# Fitting a minibinder to an archaeal thioredoxin

A tryptophan, with its broad aromatic ring, sits in a loop just ahead of the paired cysteines of thioredoxin from Thorarchaeota archaeon. This protein is our target, and the binder is a helical miniprotein of 65 residues.

Target sequence: MVRDVSPEELEDTVKNTRVVLVDCWAAWCSPCRALAPIFEGLEAKYADNKNVAFLKLDVDKYRAFAMEKEITAIPCVLVYHNGKPATIKIYNRFKQGYDTSDQLVGLRDAEDYEAVIKQLLEEQST

Starting binder: GEELEALYNFLKSLAIQLVESGNVELAERIKKKLKERLEEAPPEYKEDFKKIVDEVIALLDEAEQ

Co-folded model of the target and the binder:
């Protein structure tokens, strides 16, 4: 089950896990409810991989954190790699190109999150 | 509906927090990000979201005076 964490618990996990995905949600957010089972499925799929962790954080409870992370829309998945915000290429269909970010904004399919996980795990396999 | 009102209340609370902090640079980044989110919003959602974004930006702009 994906843990609902404080910013302090999030930081602890980020320091100890190569890849961390954080589902930033709020109770009023209908698309966040659709993302929840996707995250549970991904956590179950990666349960035996200690290099990947899945967390969730309530942005209504932790508004200062949301401000610091510049979260202006939800669901928003924060991505961390090796203790730091990740650098990932994210397809933007309005631009028909790629943006570079540490945040996956909006409801996406499991495959989108999995592609990011695989990319980040491979970058550290020197 | 209720989801847009909740989003507005969340963003308004965040804007008030930024005003009280006096962090002008963060306020500018938040305004830019809101405009980007509006540009990317689905068409059926965009008009209502624009109203929210415009109001939140106005709050942030008042703080910078």
């Amino acid at each position: 089950m994906v843990r609902d964490v404080s910013p302090e618990e999030l930081e602890d996990t980020v320091k100890n896990t190569r890849v961390v995905l954080v589902d930033c949600w709020a109770a009023w957010c209908s698309p966040c409810r659709a993302l929840a089972p996707i995250f549970e499925g991904l956590e179950a799929k990666y349960a035996d991989n200690k290099n990947v962790a899945f967390l969730k954080l309530d942005v209504d409870k932790y508004r200062a954190f949301a401000m610091e992370k510049e979260i202006t829309a939800i669901p928003c998945v924060l991505v961390y790699h090796n203790g730091k915000p990740a650098t990932i290429k994210i397809y933007n269909r309005f631009k028909q190109g790629y943006d570079t970010s540490d945040q996956l904004v909006g409801l996406r399919d499991a495959e989108d999150y999995e592609a990011v996980i695989k990319q980040l795990l491979e970058e550290q396999s020197t | 509906g209720e989801e847009l009102e909740a989003l507005y209340n969340f963003l308004k609370s965040l804007a008030i927090q930024l005003v009280e902090s006096g962090n002008v640079e963060l306020a500018e980044r938040i305004k830019k990000k809101l405009k980007e989110r509006l540009e990317e919003a689905p068409p059926e959602y965009k008009e209502d979201f624009k109203k929210i974004v415009d109001e939140v930006i106005a709050l942030l702009d008042e703080a910078e005076q």

All structures and binding effects here are computed, and would take experiments to confirm. Each mutant is built on and compared with the best design so far, called the baseline.

## 1. L14V

Problem: Is L14V, in binder helix 1, predicted to harm or help the complex?

Solution: Neither; it is roughly neutral. With leucine or valine, the binder has no reliable placement on the target, so there are no contacts to interpret. The starting design remains the baseline.

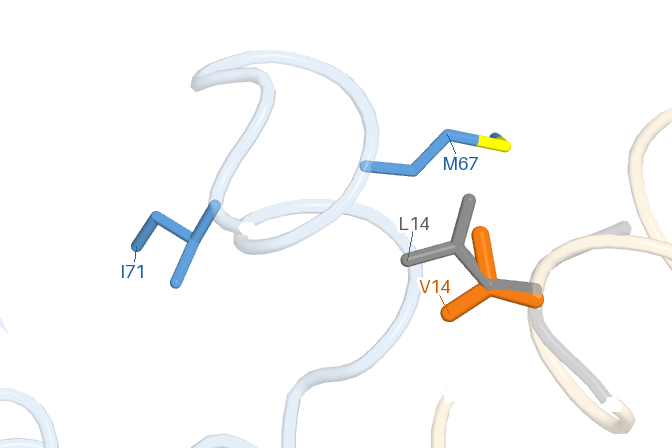
L14V near target Met67 and Ile71, with the old side chain gray, the new one orange and target residues blue. Only one of the repeated predictions is pictured each time, with dashes for its possible hydrogen bonds; the text counts only contacts that most of the models share.

## 2. E40Q

Problem: Is predicted binding preserved, improved or reduced following E40Q in helix 2?

Solution: Preserved. Removing the negative charge leaves the binder's position on the target just as uncertain, and the substitution is dropped.

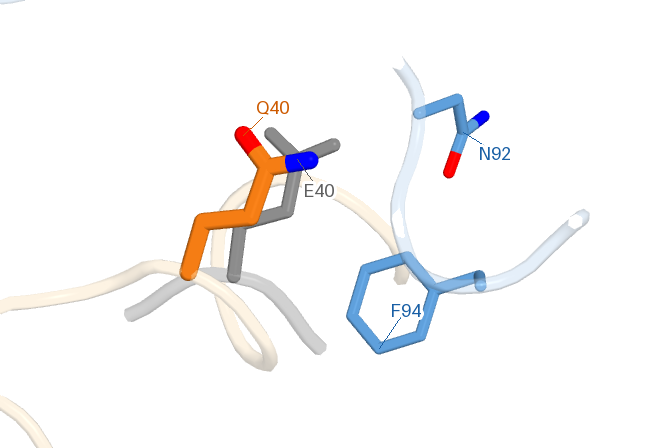
E40Q with target Asn92 and Phe94.

## 3. L26R

Problem: Does L26R in helix 2 bring stronger predicted binding than the baseline's?

Solution: Yes, and the binder now takes a definite position. Its Arg26 lies against target Met67 and Glu70, forming a salt bridge with the glutamate. Arginine probably suits this spot because it offers a hydrocarbon stem to the methionine and a positive tip to the acid. L26R is kept.

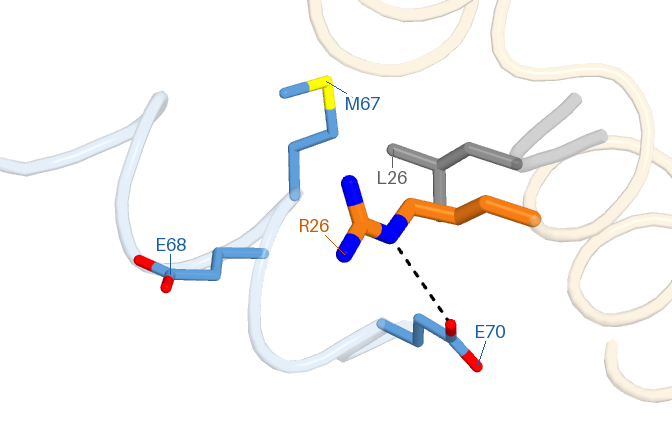
L26R beside target Met67, Glu68 and Glu70.

## 4. A6H

Problem: Is A6H in helix 1 harmful or helpful to the modelled complex?

Solution: Helpful. Binder Ala6 already touches Trp28, the target's loop tryptophan, and His6 keeps that partner. The larger side chain may cover more of the ring than a methyl group can. A6H joins the baseline.

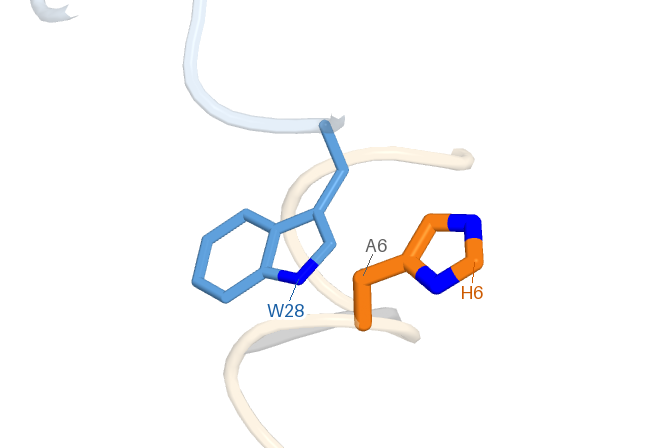
A6H next to target Trp28.

## 5. E3M, Q17L, L18V

Problem: How does predicted binding fare following E3M, Q17L and L18V, all in helix 1?

Solution: It improves greatly. Binder Met3 stays against target Trp28, giving up the glutamate's hydrogen bonds to target Ser30. Binder Leu17 trades a hydrogen bond to the backbone of target Arg63 for packing against that residue, while positions 17 and 18 both keep touching target Met67.

Elsewhere, binder Ser13 gains a hydrogen bond to Arg63, binder Ile30 leaves target Thr72, and binder Lys33 loses its salt bridge to target Glu70. Better nonpolar packing plausibly outweighs the losses, though no substitution can be credited alone. All three carry forward.

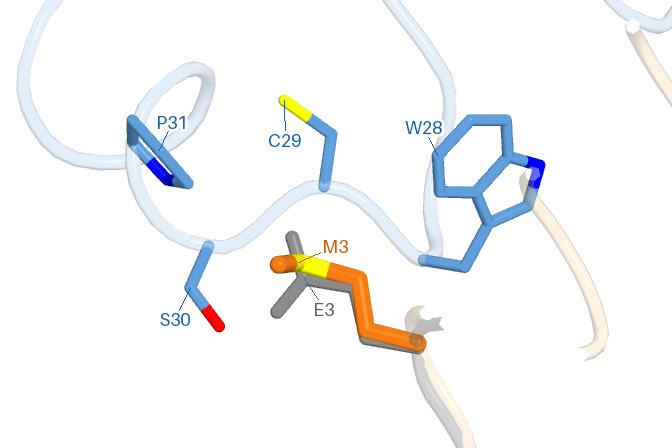
E3M with target Trp28, Cys29, Ser30 and Pro31.

## 6. H6N

Problem: Does H6N in helix 1 strengthen predicted binding?

Solution: No; it about matches the baseline. Asparagine rests on target Trp28 as histidine does, suggesting that this position needs no aromatic ring of its own. The binder retains His6.

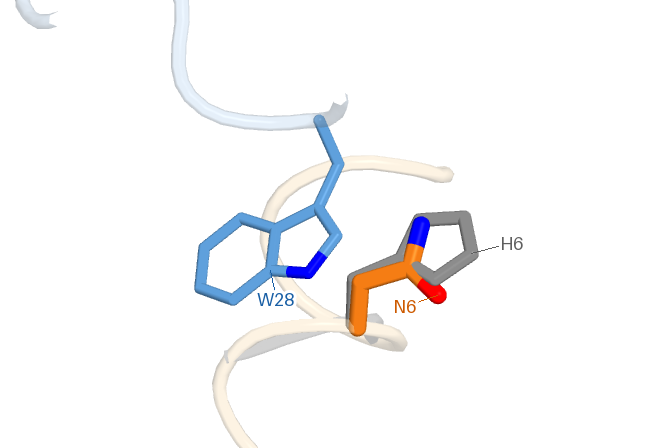
H6N beside target Trp28.

## 7. L14Q, L34Q, E40Q

Problem: Are L14Q in helix 1 and L34Q and E40Q in helix 2 expected to harm or help the complex?

Solution: They harm it. Binder Gln14 keeps the contact with target Met67 and adds a hydrogen bond to the backbone of target Ile71. However, binder Gln34 only grazes target Thr72, where leucine packs, and binder Met3 loses target Trp28. Position 40 still meets target Phe94.

Stripping water from polar amides at former leucine sites may cost more than the new bond repays. The baseline stands.

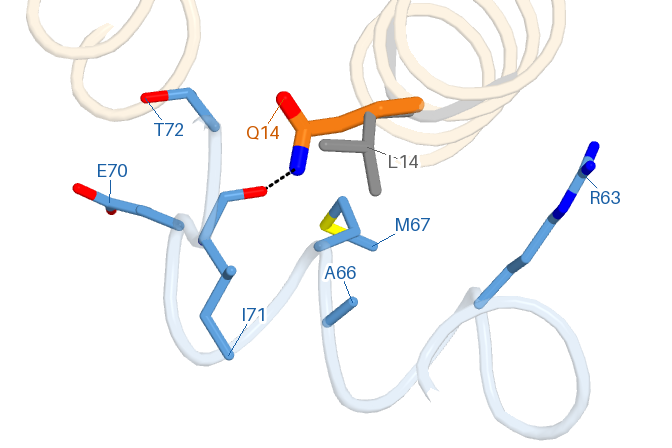
L14Q among target Arg63, Ala66, Met67, Glu70, Ile71 and Thr72.

## 8. L17Q

Problem: Is computed binding preserved, improved or reduced when L17Q restores the original helix 1 residue?

Solution: Sharply reduced. Binder Gln17 reaches target Met67 but no longer lies along target Arg63. Binder Ser13 also stops packing against Arg63, and binder Val18 and Arg26 against Met67, although Arg26 gains a hydrogen bond to that methionine's backbone. Leucine appears to seat this whole patch, and it stays.

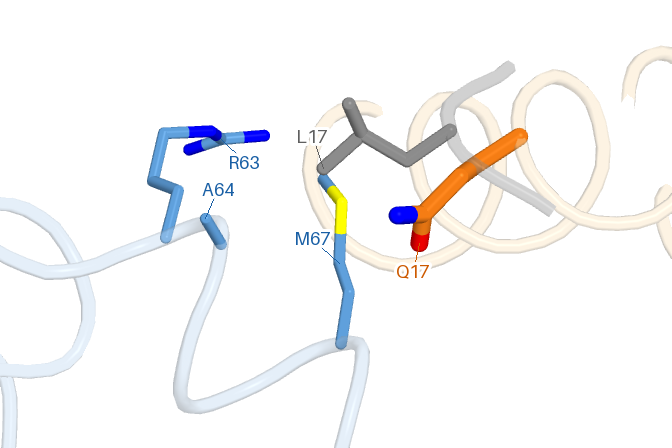
L17Q with target Arg63, Ala64 and Met67.

## 9. L14V, R37V, F49M

Problem: Do L14V, R37V and F49M, in helices 1, 2 and 3 respectively, bring stronger predicted binding?

Solution: Yes, they do. Binder Val14 preserves leucine's contact with target Met67. Binder Val37 only brushes target Thr72 and Ala73, whereas arginine packs against Ala73. Position 49 has no consistent target contact before or after. The contacts do not explain the gain, and the three enter the baseline together.

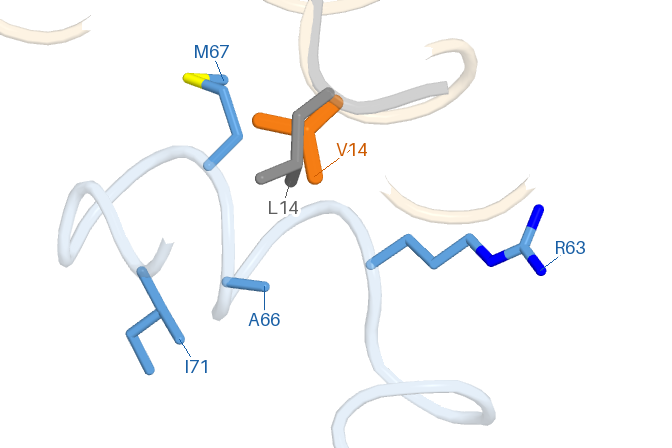
L14V amid target Arg63, Ala66, Met67 and Ile71.

## 10. F10W, R26N, R29K

Problem: Are F10W in helix 1 and R26N and R29K in helix 2 harmful or helpful to the modelled complex?

Solution: Very harmful. Binder Phe10 sits among target Trp28, Val59 and Ala66. Tryptophan extends this to target Asp60, Arg63, Ile71 and Thr72, and hydrogen-bonds to the Val59 backbone.

Yet binder positions 26 and 29 both lose their salt bridges to target Glu70. Asn26 instead hydrogen-bonds to Glu70 and the target's Met67 backbone, while Lys29 simply leans on Glu70, as binder Lys33 now does. Binder Leu17 also loses Met67. The lost charge pairing may outweigh the wider contact, and nothing is kept.

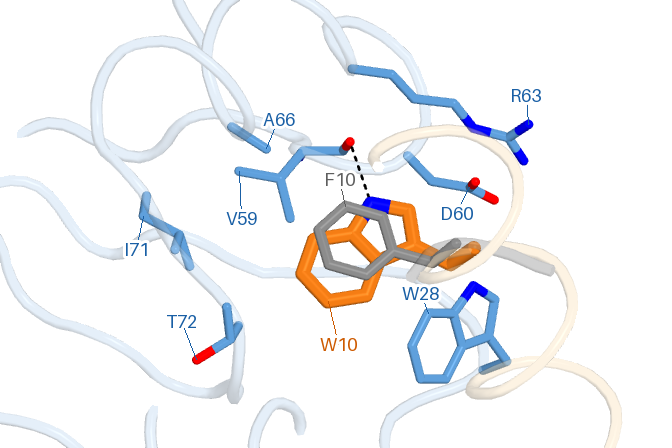
F10W with target Trp28, Val59, Asp60, Arg63, Ala66, Ile71 and Thr72.

## 11. R26N

Problem: Is predicted binding preserved, improved or reduced following R26N alone?

Solution: Greatly reduced. Binder Asn26 touches and hydrogen-bonds to target Glu70, but the salt bridge and the packing against target Met67 disappear. A short, neutral amide apparently cannot replace arginine's reach and charge. This could account for the previous mutant's result without telling us how F10W or R29K would fare alone. Arg26 stays.

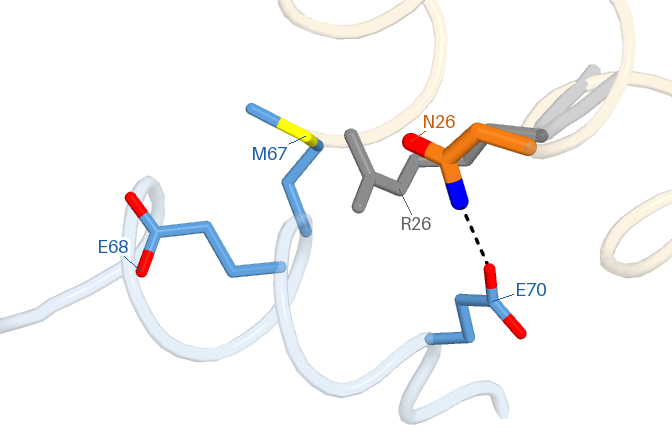
R26N near target Met67, Glu68 and Glu70.

## 12. L7F, R29A, K33M

Problem: Do L7F in helix 1 and R29A and K33M in helix 2 strengthen computed binding?

Solution: No, it weakens greatly, and the binder docks differently. In the baseline, binder Leu7 touches target Trp28 and binder Arg29 forms a salt bridge with target Glu70. Binder Lys33 rests on target Thr72 and hydrogen-bonds to target Gln103 and the Glu70 backbone.

In the mutant, Phe7 meets target Pro37 and Ile38, Ala29 meets target Met1, and Met33 meets target Ala36, Pro37 and Glu40. Lost positive charges, added bulk at position 7, or both may drive the move. The baseline is unchanged.

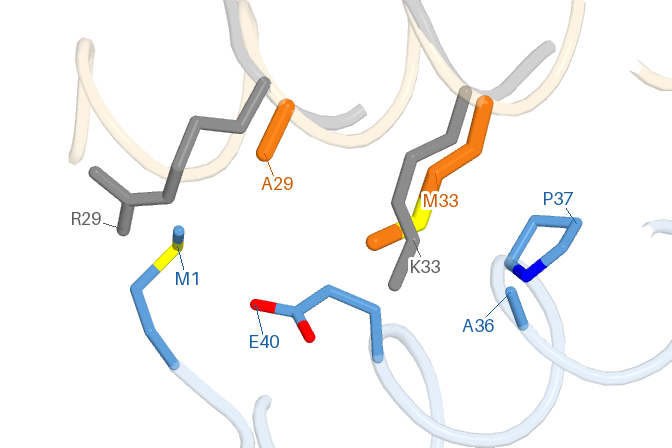
K33M and R29A, with the old binder laid onto the new pose, near target Met1, Ala36, Pro37 and Glu40.

## 13. L11V

Problem: Is L11V in helix 1 predicted to be harmful or helpful?

Solution: Harmful. Binder Leu11 sits against target Thr72, which the shorter valine hardly reaches, and binder Lys33 loses its packing there too. Leucine's extra length seems necessary to fill the space, and it is retained.

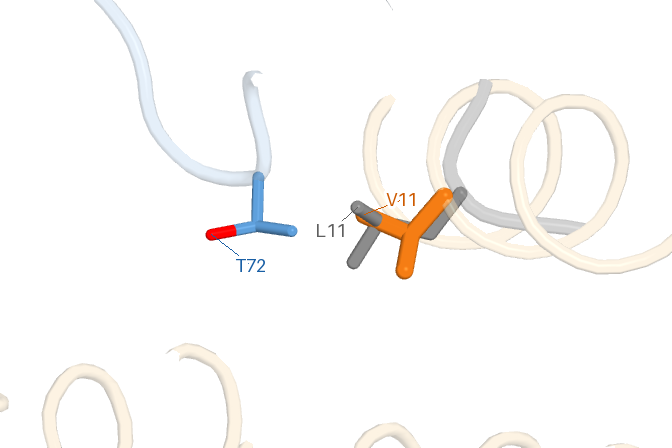
L11V beside target Thr72.

## 14. I30M

Problem: What happens to predicted binding following I30M in helix 2?

Solution: It is reduced. Binder Ile30 contacts target Glu70, whereas methionine contacts target Thr72. Binder Arg26 gains hydrogen bonds to the target backbone at Met67 and Glu68, but these apparently do not compensate. Isoleucine may help hold the glutamate beside its charged partners, and it stays.

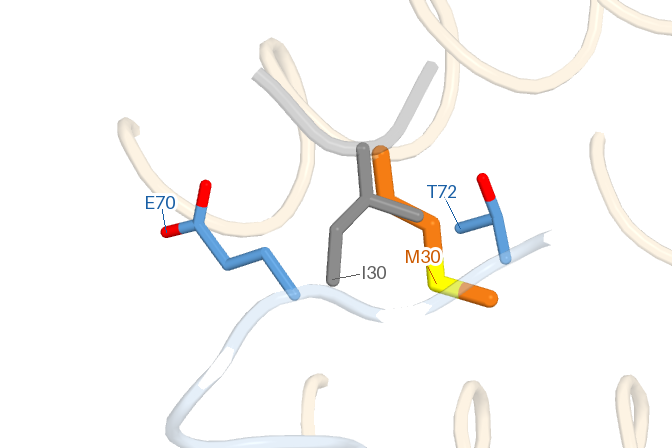
I30M with target Glu70 and Thr72.

## 15. V14I, L34G, E39Q

Problem: Do V14I in helix 1 and L34G and E39Q in helix 2 give stronger modelled binding than the baseline's?

Solution: No, it is far weaker. Binder Ile14 adds target Arg63 and Ala66 to valine's contact with target Met67, and position 39 skims target Phe94 either way. Binder Gly34 loses leucine's hold on target Thr72. Glycine also tends to destabilize helices, making it a plausible but unproven cause. None is kept.

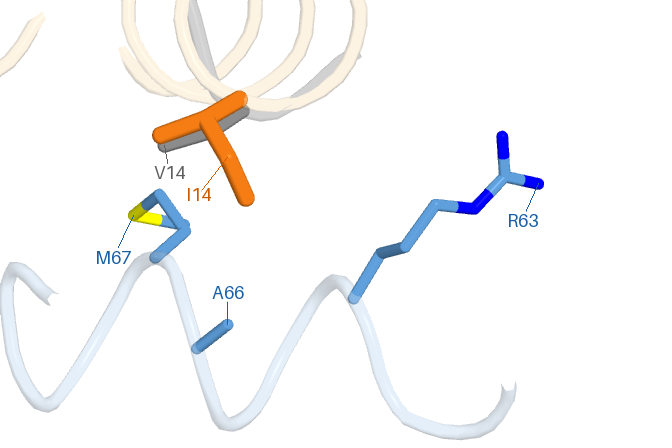
V14I near target Arg63, Ala66 and Met67.

## 16. I30F, K33R, D48E

Problem: Are I30F and K33R in helix 2, with D48E in helix 3, harmful or helpful to the predicted complex?

Solution: Very harmful. Binder position 30 switches from target Glu70 to Thr72. Binder Arg33 still touches Thr72 but lacks lysine's hydrogen bonds to target Gln103 and the Glu70 backbone. Binder Arg26 loses both its packing and its salt bridge with Glu70, while position 48 makes no lasting target contact in either form. Disruption around the glutamate is the likely cause, and all three are dropped.

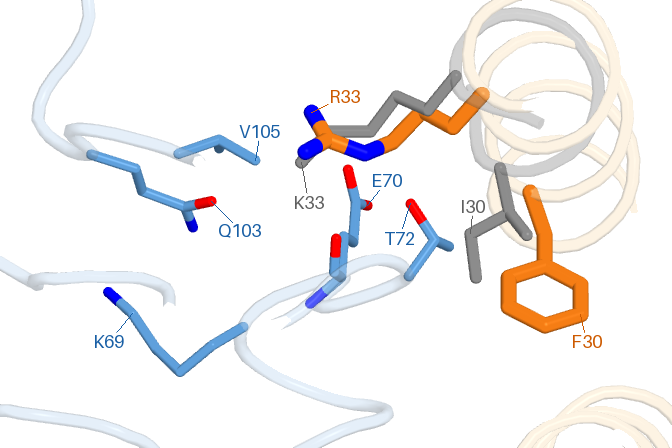
K33R and I30F with target Lys69, Glu70, Thr72, Gln103 and Val105.

## The resulting design

Mutant 9 is the best overall, carrying E3M, A6H, L14V, Q17L, L18V, L26R, R37V and F49M. It has a confidently modelled interface and is predicted to bind far better than the starting design.

Final binder: GEMLEHLYNFLKSVAILVVESGNVERAERIKKKLKEVLEEAPPEYKEDMKKIVDEVIALLDEAEQ

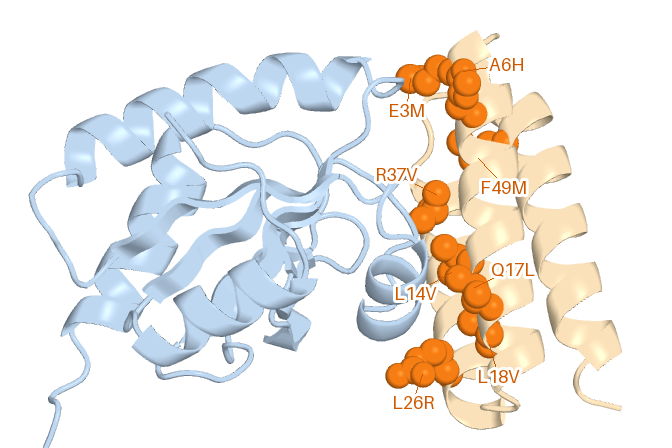
The final complex, with the target pale blue, the binder pale orange and side chains that differ from the start as orange spheres.

## What this target wants

The predictions favor a largely nonpolar face on binder helix 1. Its Met3, Leu7 and Phe10 gather around target Trp28, with histidine or asparagine at position 6. Binder Val14, Leu17 and Val18 cover target Met67, and binder Ser13 hydrogen-bonds to target Arg63. Leucine at 17 has particularly strong support.

On helix 2, they favor positive side chains around target Glu70: arginines at 26 and 29 for salt bridges and lysine at 33 for a backbone hydrogen bond, with isoleucine at 30 packed alongside. Binder leucines at 11 and 34 cover target Thr72. The evidence for positions 29, 33 and 34 comes only from combined substitutions.

The predictions argue against glutamine at 17, a short neutral residue at 26, valine at 11, methionine at 30 and, less certainly, glutamine or glycine at 34. Extra hydrogen bonds are a poor trade when they come at the expense of nonpolar packing or the arrangement around target Glu70.